Q: How can a binder cover a greasy patch of helices while also accommodating the charged side chains around it? That is the problem posed by this site on a periplasmic heavy metal sensor from Commensalibacter.

The target sequence is: MLNKKFLTSLVVASGLSFGAMGAALAQPAGDVPPPPPGEMPPPPPPPPHFPHHPGMFGPEVGPIGMIFQGVQLTKDQKTKIHDILTAARKEEKTSRDSMKAIHDQMADKLLSPGKVTAETLQPILDKQDALEKTVKANHIKTILALRDVLTPEQLAKAKVRYTKIKSIKEQMKELREMDAPAAGDASLAPPAP

The starting minibinder, 63 residues long, is: SFDDFESPEDLLDFLMDLLDAYENGEDTEYVEKQIKKFLKQMGLDDIDSLYFFIIMILLMIMA

Co-folded model of the target and the binder:
């Protein structure tokens, strides 16, 4: 349910509310003046509310503690991972800003006076396609950089556990499916010998 | 509560801010308490698991 909410929110935003979304996106807080130098208040820490169950992000994420359990990171590996994650977070923000700029260009063209055709939109669509290709390349670069921090021994350990967890999940799915047909026709089915 | 995080991006931002403070030695008592609370609630053993959990959230956002 929770992972479906996240995916559904991403899909709905792209199709139906383009015009309304364009107007709302035209007024982001990005134009706020910078705070005065030398008197920036420290941000208050956020409230400590954590998920109650590990599966809230869907089956593809999986319980991370089970896959990488027993994999220990050196201090150097932690620093490298932290640097890669920090850069990736910044790149994601930049990509979102660039996509918004492309969407603003599209809205500008569609609302301008005069004739608008698919040909007049094509340069904007080409920019969008190029950005999406760059974003995918950056994601792969980040994933490979994170992978390269780990030793072959650490990766092998995680792979053994991943394979075992995957097998256990399949066996649990089989057990649930044994009960589902019986539950649907329970009044008709006698116990198996 | 993580029930208050509407998206994986919000959770990532919280955890990255926590990790940044941990790496920089800022607000050490509060930061270590929050990390331990998170690890216990998620069934994770140690700080190394926090790094792996953040990696997996980022990968989910990238998908």

A: Nonpolar surfaces generally favor burial, whereas charges need water or a polar partner. Every structure and effect on binding described here comes from calculation rather than measurement.

Q: What does M16L+Q41E do to the binder?

A: Predicted binding is essentially unchanged. In helix 1, leucine covers the target's L85 and R89 as methionine does. In helix 2, E41 gains contact with target F50, while binder D20 loses its hydrogen bond to target H82. Only improvements are carried forward, so the starting design remains the parent sequence.

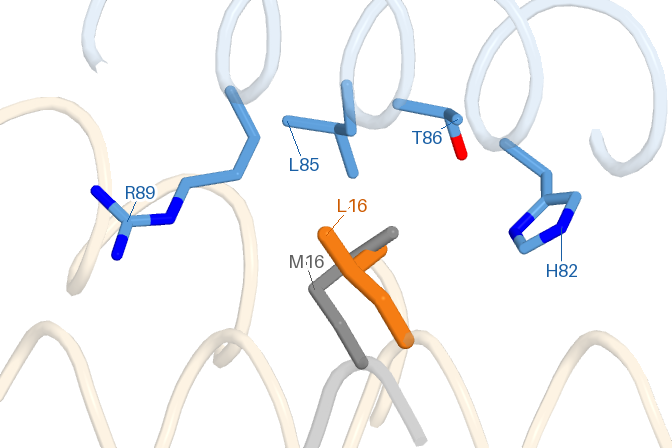
M16L is shown near target H82, L85, T86 and R89, with the old side chain gray, the new one orange and target residues blue. In every panel, a dashed line is a polar contact in that particular model; only those that persist from model to model count as bonds in the text.

Q: And D4E+L19Y?

A: This variant is predicted to bind far worse and cannot be placed reliably. In the parent sequence, loop residue D4 has no stable contact, while L19 rests against target H82. Tyrosine may be too bulky there, but neither replacement is tested alone.

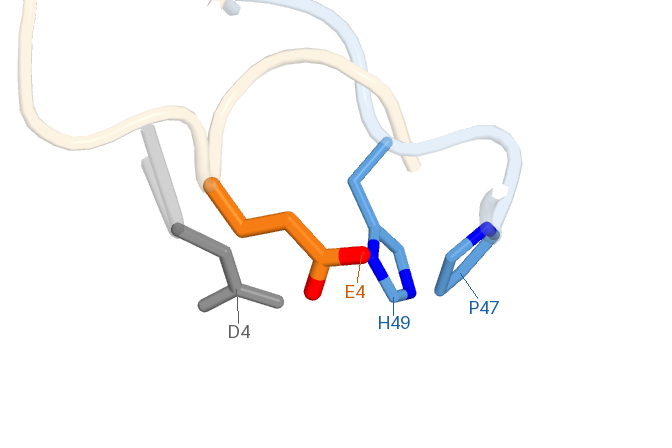
D4E is overlaid on the earlier pose beside target P47 and H49.

Q: What about F2E+F53Y?

A: It is predicted to bind about equally well. Binder position 2 makes no lasting contact either way. Position 53 goes from grazing target I64 to resting on V61, and binder L11 reaches target F50, but D20's hydrogen bond disappears.

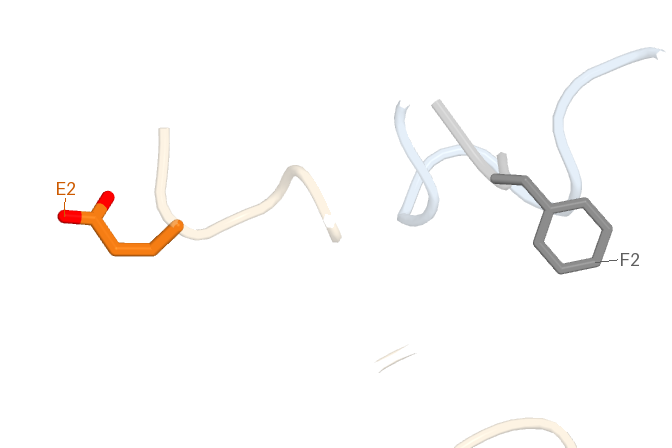
F2E is shown with the old binder overlaid on the new pose and no target residue close enough to draw.

Q: How does D48L fare?

A: It brings a large predicted loss. In helix 3, D48 forms a hydrogen bond to the target's L73 backbone and a salt bridge with its K78. Leucine can do neither, which plausibly explains why no dependable pose emerges.

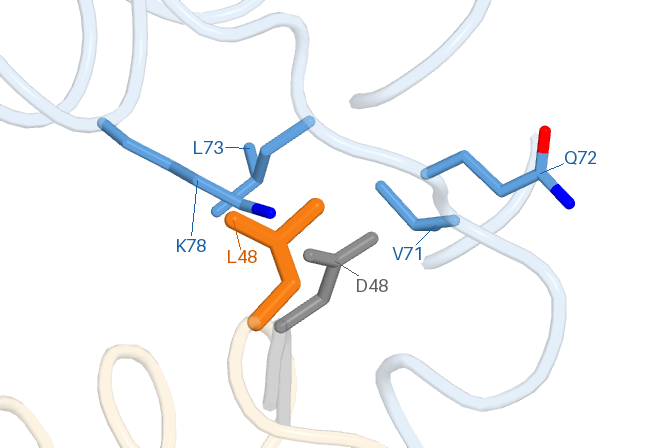
D48L is overlaid on the earlier pose beside target V71, Q72, L73 and K78.

Q: What happens with I57L?

A: It is predicted to boost binding and joins the parent sequence. Neither side chain steadily touches the target, so the effect seems indirect, perhaps because leucine suits a helix better and resettles helix 3. Binder L58, L59 and M62 gain packing against target L85, H139 and N138, respectively, although M62's backbone loses its hydrogen bond to H139.

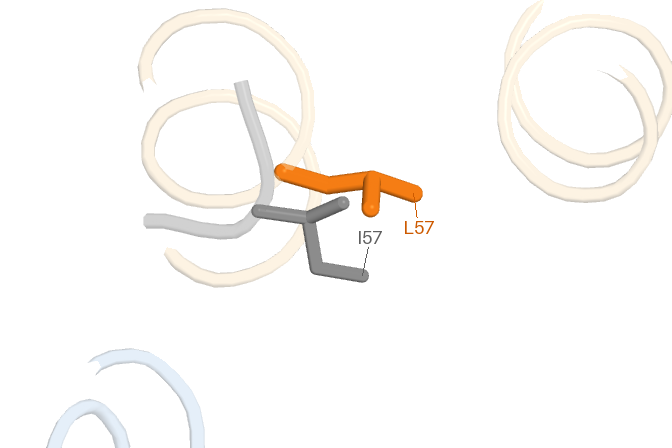
I57L is shown with no target residue close enough to draw.

Q: And Y51F?

A: The variant is predicted to bind more weakly. Both rings lie against target L73, K78 and I81, so the contacts do not explain the loss. Tyrosine's hydroxyl may suit this partly polar spot.

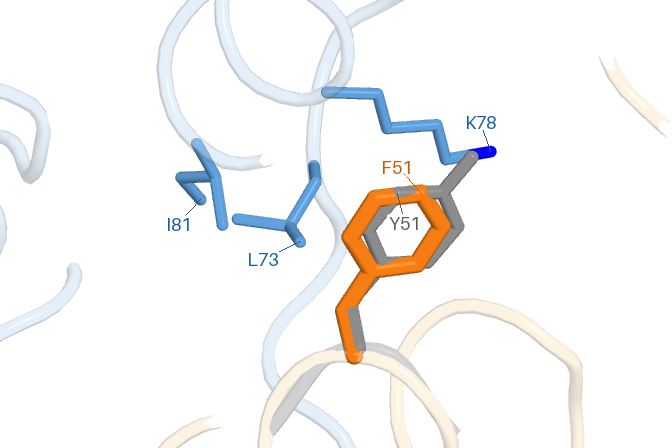
Y51F is shown beside target L73, K78 and I81, with the old binder overlaid on the new pose.

Q: What does F38Y do?

A: It is predicted to diminish binding. In helix 2, F38 meets target F50, a contact tyrosine loses, possibly because its hydroxyl is costly to bury. The binder shifts, and although its E23 gains a salt bridge with target K78, some packing against target H82 and I81 disappears.

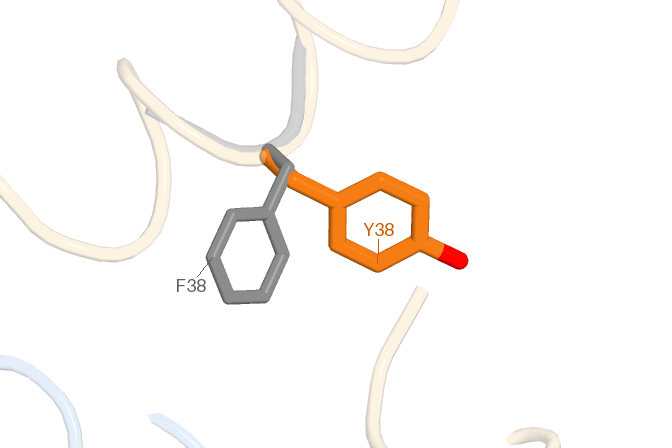
F38Y is shown with the old binder overlaid on the new pose and no target residue within drawing range.

Q: How about E23L+I54V?

A: This gives a predicted gain, and both replacements enter the parent sequence. Where E23 touches target H82, L23 also reaches K78, perhaps favoring the hydrocarbon part of that lysine. The smaller V54 only brushes target L85, which I54 rests against. Binder P8 also meets target F50, and M16's backbone gains a hydrogen bond to target H82, while D48 loses its own to target L73. Neither replacement can be credited alone.

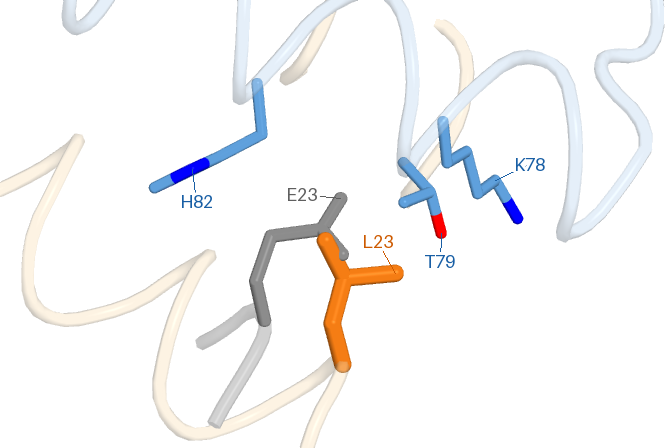
E23L is shown beside target K78, T79 and H82.

Q: What comes of M60Y?

A: Predicted binding holds level. This helix 3 position swaps the target's M56 for its F57, apparently an even trade of nonpolar contacts.

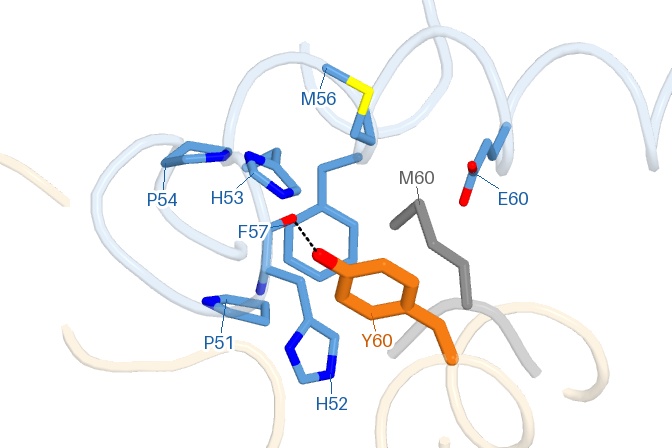
M60Y is shown near target P51, H52, H53, P54, M56, F57 and E60.

Q: And D20N?

A: No real change in binding is predicted. Both side chains lean on target H82, suggesting that the negative charge is dispensable in this parent sequence.

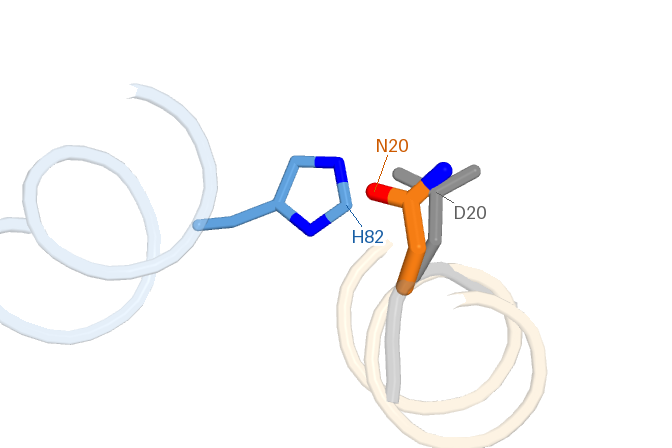
D20N is shown beside target H82, with the old binder overlaid on the new pose.

Q: What about F5N+P8K?

A: That variant is predicted to bind worse. Loop position 5 has no persistent contact either way, but K8 loses proline's packing against target F50. Binder L58 and I61 also part from target R89 and E92. Rigid proline may help position helix 1, though the two effects cannot be separated.

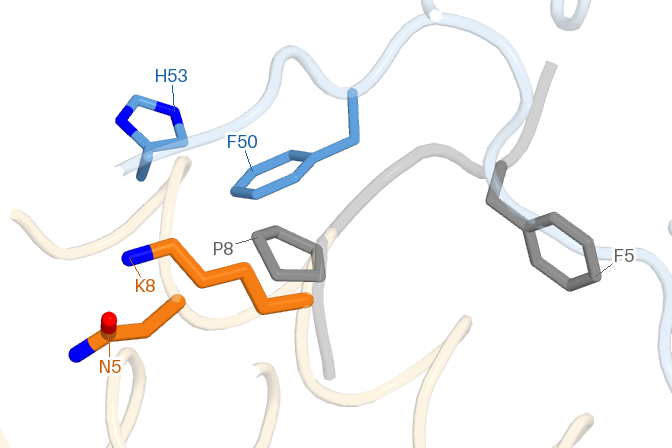
F5N+P8K is shown near target F50 and H53, with the old binder overlaid on the new pose.

Q: How does L12M+E26V do?

A: The result is a predicted loss. L12 skims target R89, and M12 only adds a glancing touch on L85, while loop position 26 stays unengaged. The cost may lie in the shifted pose, which separates binder P8 from target F50 and binder M62 from target A88 and N138.

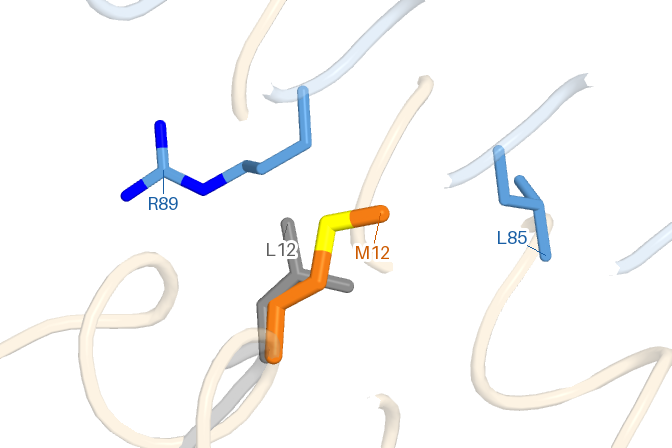
L12M is shown beside target L85 and R89, with the old binder overlaid on the new pose.

Q: And M62E?

A: It is predicted to bind far more weakly. Near the end of helix 3, methionine nestles among target A88, E92, N138, H139 and T142. Glutamate forms a hydrogen bond to H139 but keeps packing only against E92. Lost nonpolar coverage and neighboring negative charges probably outweigh that bond.

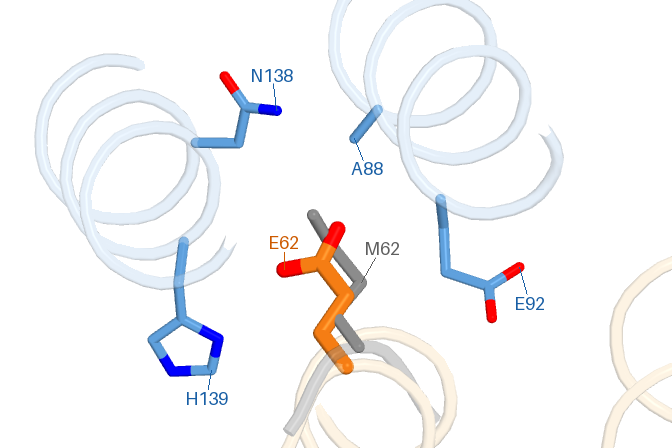
M62E is shown among target A88, E92, N138 and H139, with the old binder overlaid on the new pose.

Q: What does F14D+D17L do?

A: Predicted binding stays much the same. Neither original helix 1 residue holds a steady contact, whereas D14 touches target P48 and hydrogen-bonds to H49, and L17 meets target P46. This proline-rich stretch may be too mobile to reward contact, and binder M16 also loses its packing against target R89.

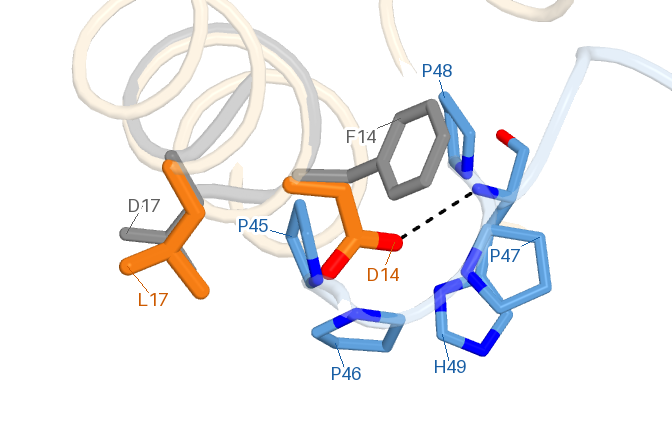
F14D+D17L is shown along target P45 through H49, with the old binder overlaid on the new pose.

Q: And F5H?

A: Its predicted effect on binding is neutral. Neither loop side chain engages the target consistently. Binder P8 loses target F50 here too, suggesting that this contact alone matters little.

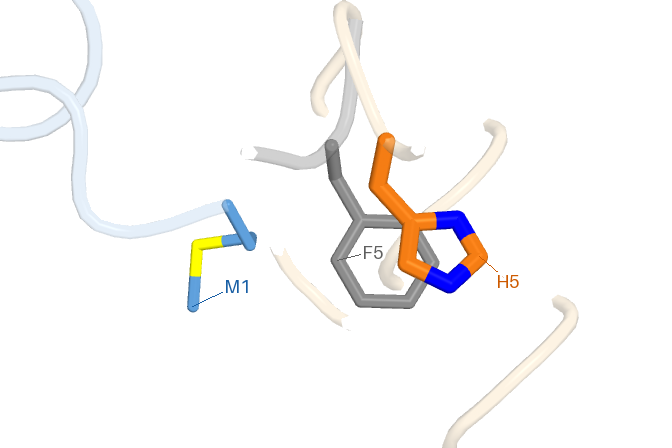
F5H is shown near target M1, with the old binder overlaid on the new pose.

Q: Which design comes out best overall?

A: The one carrying E23L+I54V+I57L, which has a confidently modelled interface and is predicted to bind far more tightly than the start.

Its sequence is: SFDDFESPEDLLDFLMDLLDAYLNGEDTEYVEKQIKKFLKQMGLDDIDSLYFFVIMLLLMIMA

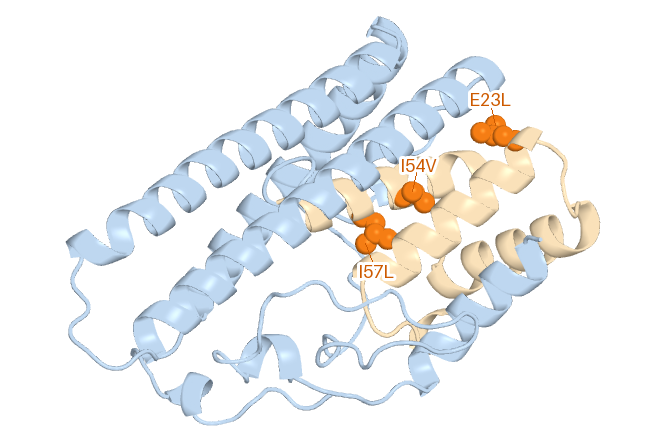
The final complex shows the target in pale blue, the binder in pale orange and side chains that differ from the start as orange spheres.

Q: What does this target want from a binder?

A: The predictions favor a nonpolar face on helix 3, with aromatic F52 against target F68, V71 and L73, aliphatic I55 and L58 against target L85, L59 against target I143, and flexible M62 beside target H139. Around that face, acidic binder residues meet basic ones: D48 pairs with target K78, D13 with R89 and K93, and E9 with R96. The predictions also favor tyrosine at binder position 51, phenylalanine at 38, leucine at 57, and L23 together with V54.

They argue most strongly against leucine at 48, glutamate at 62 and D4E+L19Y, and also against F5N+P8K and L12M+E26V. Extra contacts with the target's proline-rich stretch do not reliably bring a predicted gain.